Fitting a small helical binder to a PadR regulator

A protein surface that mixes charged groups with aromatic rings poses a chemical problem. Charges are already comfortable in water and need well-placed partners to leave it, while rings favor close cover. The target here, the N-terminal domain of a bacterial PadR transcription regulator, offers such a mix to an 81-residue minibinder.

Target sequence: MGQRDDQNANLIRGNTELLVLGVLRDGPAYGYSIAREIERRAQGVISLKQGSIYPLLYALEEDGLVSSEWSTPVRGERPRRMYRITESGLADLERRLDLFIRFSNAVRHVVPPLEEGS

Starting binder: SEFLDFIEEKKKEIEKALKKLKKKIRNGEDKEDVVEELFDAQWDAADAVFEKRKELGVNHKKEIKKLLDEFDDMMDELKAV

The two are predicted to dock like this:
């Protein structure tokens, strides 16, 4: 639709992709586990619904940043799609995190937090 | 169209699963286990839809978003049981 709306959606997706890659850096996981781990690490500030996470993982896999395979079922358990970060995904994560930290620092200099009691 | 019929088929599959899973909670099965079961069913359905879109070479982004939003609503409904 509008260019500004497309840019906002891309920024949100890019930041959410950072979080997904960050969880997978620590080990392979199923989609449900990724969503729960993000919420746990963010102390509830960030909550991601399946409708947001699945398309992200699909796109990350198409881009070669993650890979997936069906789990080997344990007796009585259903197979589930397990996601792993690739070498390209690790490099991309490091680049995104570095850029995010630099941007965050720049924002704090331009718009410093309001001080209490001043 | 063939893709839109496929989306409707997957929606009906998840609606049916939702009814069954609500009964499991009411019958005393662990809620978190049942929630995870619905999540996995919806994940598999979403995967099938995205693969069918690729196979048919179609777009339909709005209809896929609507389906995924409906899946999220069904999850909220299950969690409310």

All structures and outcomes here come from computed models of the interface, not from measurements. Each variant is built on the running best and compared with it.

Q: Binder Asp40 forms salt bridges with target Arg78 and Arg80, and binder Lys54 pairs with target Glu62. What does Asp40His/Lys54Gln do?

A: Predicted affinity is much lower. His40 lies against target Tyr32 and hydrogen-bonds to Arg80, while Gln54 only grazes Tyr58. Lost charge pairing is a likely cause, though the changes cannot be separated.

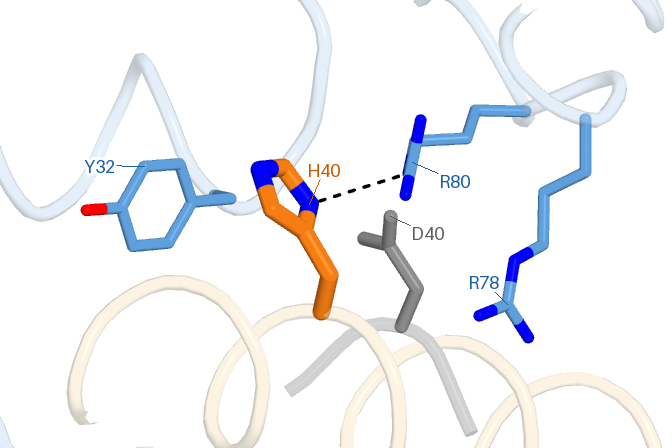
Asp40His near target Tyr32, Arg78 and Arg80, with the old side chain gray, the new one orange and target residues blue. The close-ups each come from a single predicted structure, whose polar contacts are dashed; the text counts only contacts that most of the models share.

Q: Binder Asp44 only brushes target Trp70. How does Asp44Lys fare?

A: It is predicted to stabilize the complex and joins the running best. Lys44 rests on Trp70, as binder Asp47 now does too. Lysine's long carbon chain probably suits the ring better than a short acid.

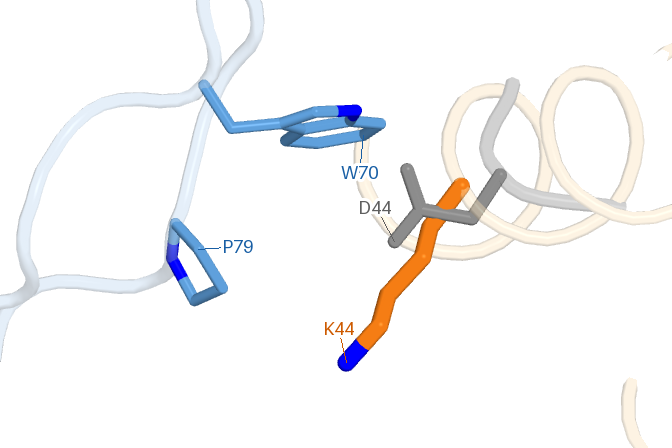
Asp44Lys with target Trp70 and Pro79.

Q: Binder Glu32 bonds to target Tyr32 and Arg36. Binder Asp72 touches target Lys49 and hydrogen-bonds to the backbone of Gln50 and Gly51. What about Glu32Met/Asp72Asn?

A: The pair is predicted to be very harmful. Met32 touches Arg36 without a salt bridge, and Asn72 shifts to the backbone of Gly51 and Ser52. Either lost acid could be responsible.

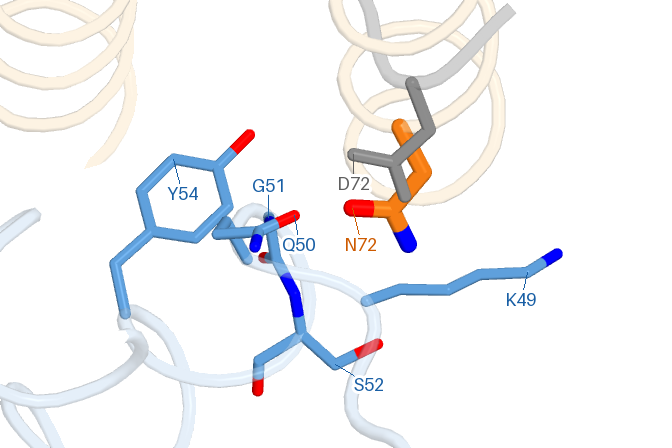
Asp72Asn with target Lys49, Gln50, Gly51 and Ser52.

Q: Binder Phe39 nestles against target Gly31, Tyr32 and Gln50, and Asp40 pairs with the target's arginines. What follows from Phe39Tyr/Asp40Glu?

A: Predicted affinity falls sharply. Glu40 keeps the salt bridges, but Tyr39 loses Gly31 and a backbone hydrogen bond to Gln50. The added hydroxyl or the longer acid may fit poorly.

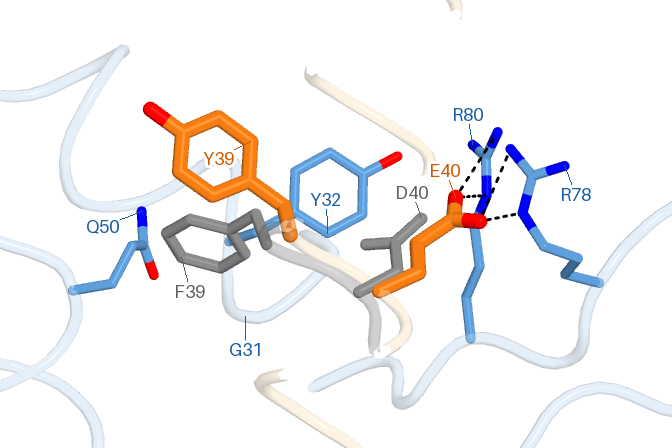
Phe39Tyr/Asp40Glu with target Gly31, Tyr32, Gln50, Arg78 and Arg80.

Q: Binder Asp47 hydrogen-bonds to target Tyr54 and Trp70 and pairs with Arg81. What is the effect of Asp47Leu?

A: It is predicted to be harmless, but brings no gain and is not kept. Leu47 leans on target Tyr58 and Trp70, so nonpolar contact may offset the missing polar bonds.

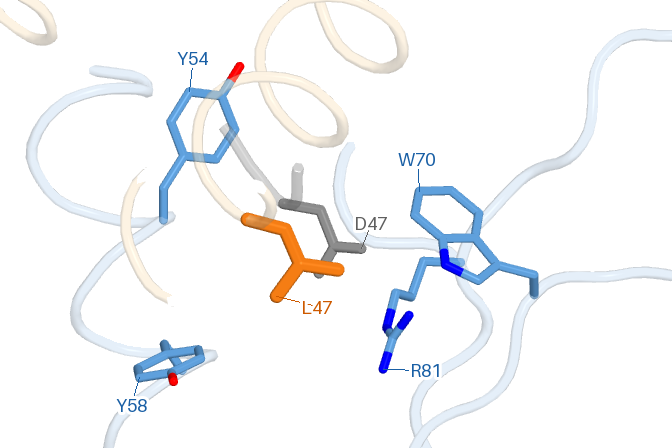
Asp47Leu among target Tyr54, Tyr58, Trp70 and Arg81.

Q: Binder Leu68 covers target Gly51 and Pro55, and binder Asp76 pairs with target Lys49. How does Leu68Ile/Asp76His compare?

A: It is predicted to destabilize the complex greatly. Ile68 keeps its neighbors and adds target Tyr54, while His76 finds no lasting partner. Isoleucine's different branching or the lost salt bridge could be at fault.

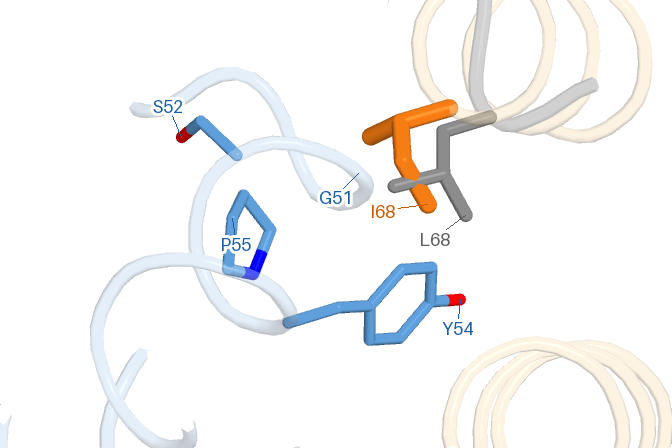
Leu68Ile with target Gly51, Tyr54 and Pro55.

Q: Binder Phe39 sits on target Gly31, Tyr32 and Gln50, whereas binder Glu51 skims Tyr58. What does Phe39Tyr/Glu51Gln bring?

A: Predicted affinity is lower. Gln51 stays marginal, and Tyr39 again gives up Gly31. The repetition casts suspicion on the hydroxyl, although tyrosine is never tested alone.

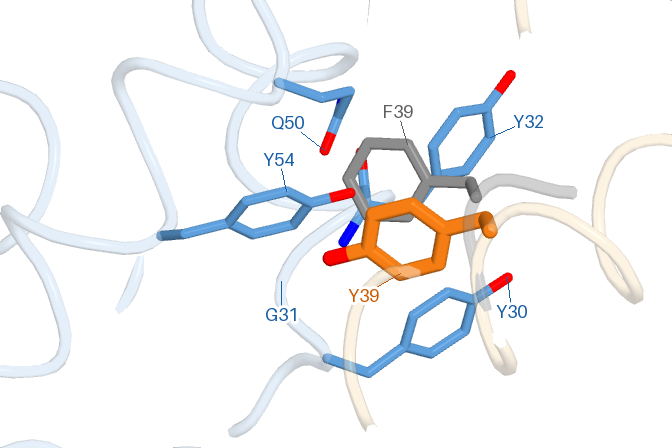
Phe39Tyr with target Gly31, Tyr32 and Gln50.

Q: Binder Asp47 bonds to target Tyr54, Trp70 and Arg81. What happens with Asp47Glu?

A: Predicted affinity is about unchanged, and the running best stands. Glu47 retains the Arg81 salt bridge and trades the other rings for Tyr58. This position seems to accept quite different chemistries.

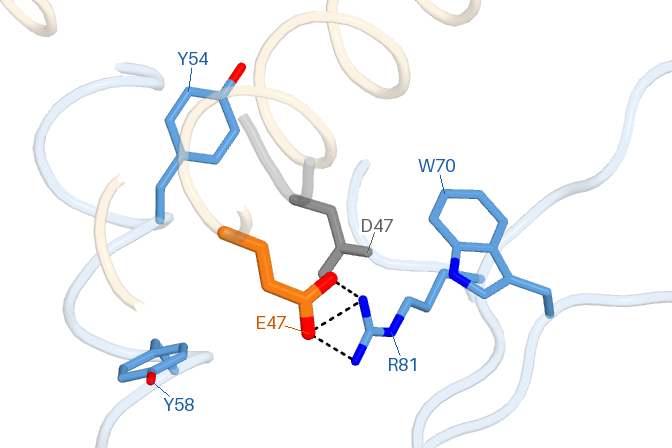
Asp47Glu among target Tyr54, Tyr58, Trp70 and Arg81.

Q: Binder Glu36 lies on target Tyr32 and pairs with Arg80, while Glu51 hardly reaches target Tyr58. How does Glu36Lys/Glu51Met do?

A: The combination is predicted to be harmful. Lys36 keeps Tyr32 but loses the salt bridge, and Met51 settles on Tyr58. These contacts do not reveal which change is costly.

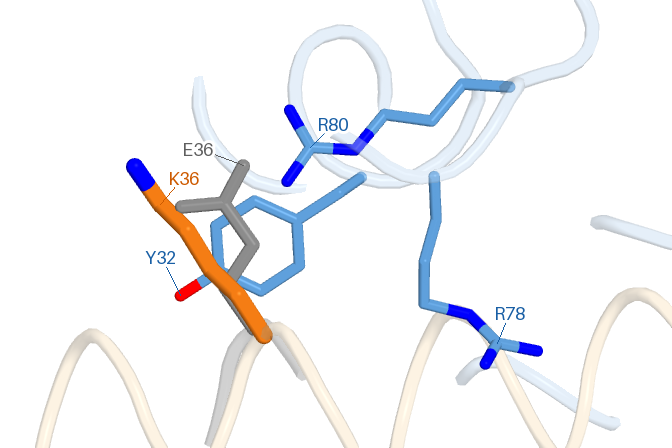
Glu36Lys near target Tyr32, Arg78 and Arg80.

Q: Binder Asp72 meets target Lys49 and the backbone of Gln50 and Gly51. What does Asp72Asn do alone?

A: It is predicted to destabilize the complex severely. Asn72 leaves Lys49 and Gln50 and bonds to Ser52. A carboxylate probably accepts hydrogen bonds from this backbone better than a neutral amide, and this change could explain the earlier Glu32Met/Asp72Asn result.

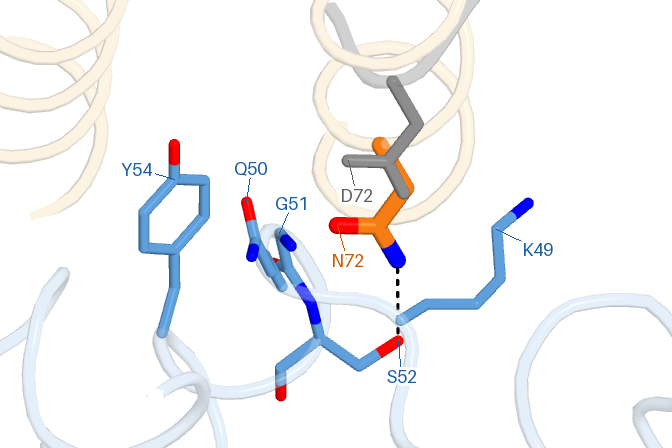
Asp72Asn beside target Lys49, Gln50, Gly51 and Ser52.

Q: Binder Glu36 spans target Tyr32 and Arg80. What comes of Glu36Asp?

A: Predicted affinity is far lower. Asp36 still pairs with Arg80 but no longer touches Tyr32, suggesting that charge cannot replace reach to the ring.

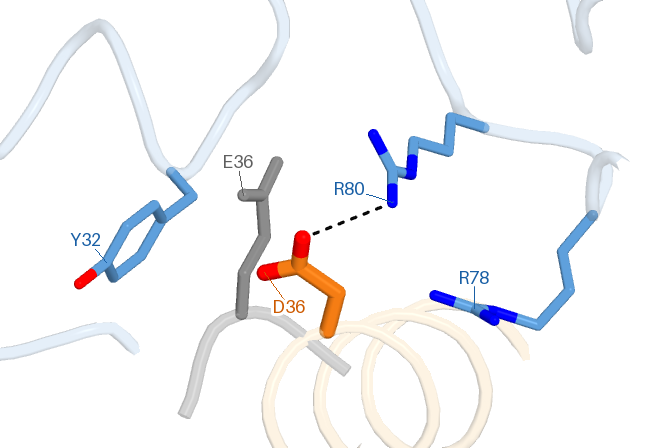
Glu36Asp near target Tyr32, Arg78 and Arg80.

Q: Binder Glu36 contacts target Tyr32 and Arg80, and binder Arg53 grazes Tyr58. What about Glu36Gln/Arg53Lys?

A: Together they are predicted to be very harmful. Gln36 touches Arg80 without a salt bridge and leaves Tyr32, while Lys53 has no stable contact. Losing Tyr32 may matter again, though neither change is isolated.

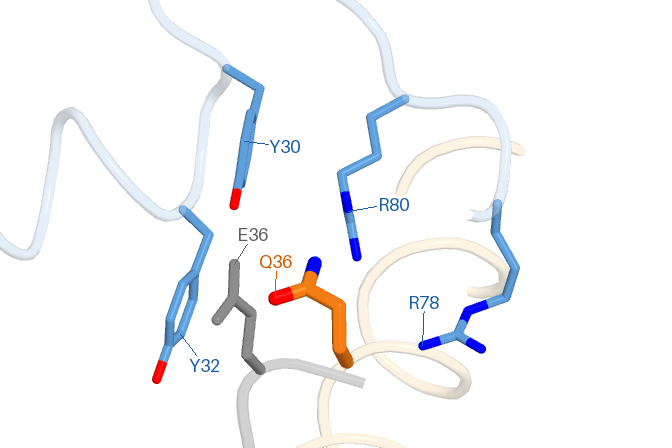
Glu36Gln near target Tyr32, Arg78 and Arg80.

Q: Binder Asp40 pairs with target Arg78 and Arg80. How does Asp40Asn fare?

A: Predicted affinity drops. Asn40 still touches Arg80 but forms no salt bridges. Since the shape is nearly the same, the negative charge probably matters here.

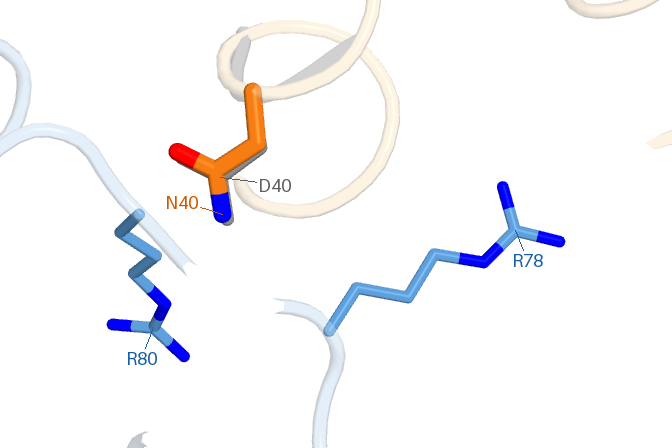
Asp40Asn with target Arg78 and Arg80.

Q: Binder Trp43 touches target Gly31, Gln50, Ile53, Tyr54 and Leu57 and hydrogen-bonds to Tyr83. Binder Asp47 bonds to target Tyr54, Trp70 and Arg81. What does Trp43Leu/Asp47Leu do?

A: The pair is predicted to be helpful, and both changes enter the running best. Leu43 rests on Tyr54 and Arg81, and Leu47 on Tyr58 and Arg81. Asp47Leu alone was neutral, so the gain points to Trp43Leu or the combination. The shrunken contacts at position 43 do not explain it, but a smaller side chain may let the helix seat better.

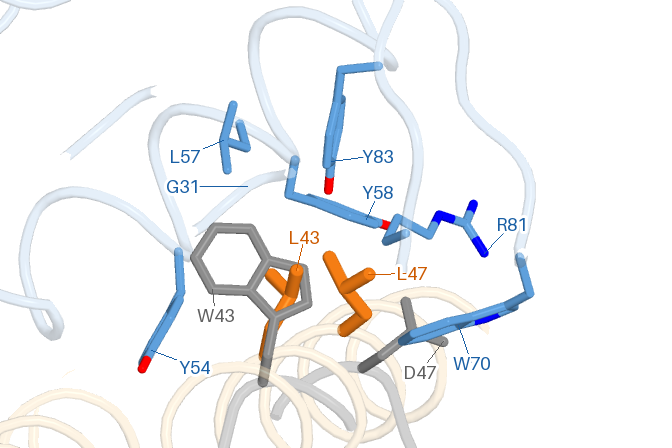
Trp43Leu/Asp47Leu with target Tyr54, Tyr58, Trp70, Arg81 and Tyr83.

Q: Binder Ala46 sits against target Tyr54. What is the effect of Ala46Arg?

A: It is predicted to destabilize the complex strongly. Arg46 still touches Tyr54, but binder Gln42 and Phe50 lose that ring. The bulky side chain probably crowds its neighbors.

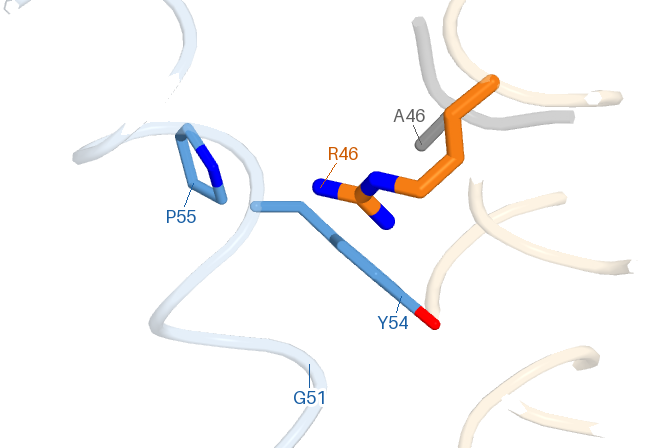
Ala46Arg with target Gly51, Tyr54 and Pro55.

Q: Binder Glu36 now rests on target Tyr32 and pairs with Arg78 and Arg80. What happens with Glu36Arg?

A: The change is predicted to be harmless, with no gain, and is not kept. The new arginine holds on to Tyr32 despite the like charge of Arg80 nearby, and binder Glu37 picks up Arg78. Ring contact seems to count for more than charge here, perhaps helped by neighboring acids.

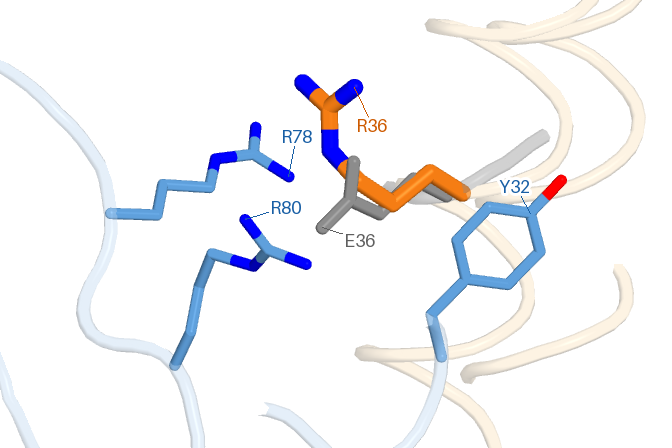
Glu36Arg near target Tyr32, Arg78 and Arg80.

Q: Binder Lys79 just brushes target Gln50. What does Lys79Glu do?

A: Predicted affinity stays about level, and Lys79 remains. Glu79 is equally peripheral, which probably explains the indifference to charge.

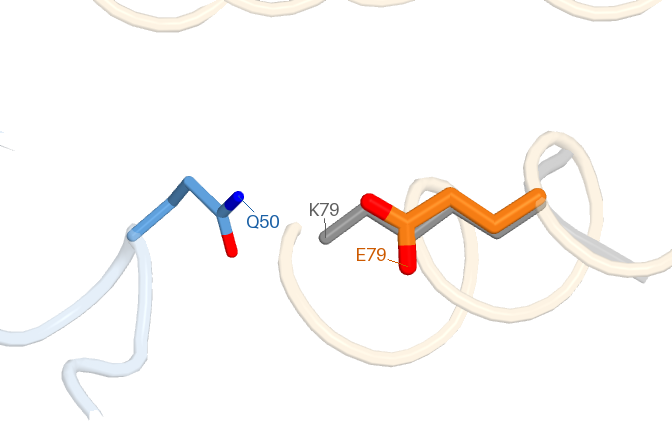
Lys79Glu near target Gln50.

The overall best carries Trp43Leu/Asp44Lys/Asp47Leu. Its predicted affinity is much higher than the starting binder's, and its interface is modelled with confidence.

Final binder: SEFLDFIEEKKKEIEKALKKLKKKIRNGEDKEDVVEELFDAQLKAALAVFEKRKELGVNHKKEIKKLLDEFDDMMDELKAV

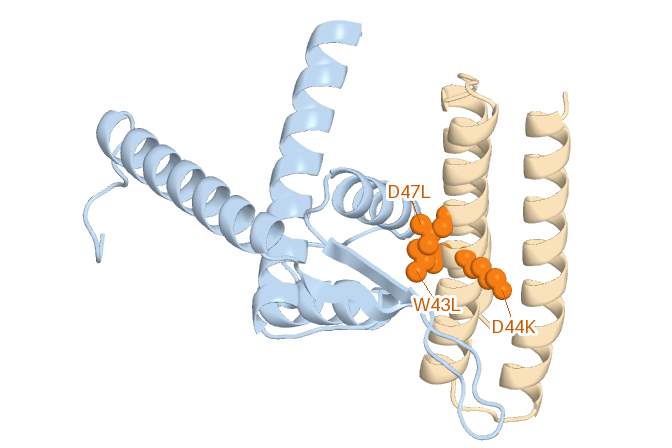
The final complex, with the target pale blue, the binder pale orange and side chains that differ from the start as orange spheres.

The predictions favor a binder whose second helix covers the target's aromatic rings with modestly sized side chains. Binder Leu43 and Leu47 lie along target Tyr54, Tyr58 and Arg81, Lys44 reaches Trp70, and a small Ala46 leaves Phe50 room on Tyr54. Phe39 and Leu68 are best retained near target Gly31 and Gly51, though their replacements were only tried in pairs.

Around that patch, the models favor aspartate at binder position 40, facing target Arg78 and Arg80, and at 72, facing the backbone of Gln50 and Gly51. Position 36 needs a side chain that lies on target Tyr32, as glutamate and arginine do, while 47 and 79 are more forgiving. The predictions argue against neutralizing Asp40 or Asp72, shortening position 36, adding bulk at 46, or assuming that the largest side chain at 43 fits best.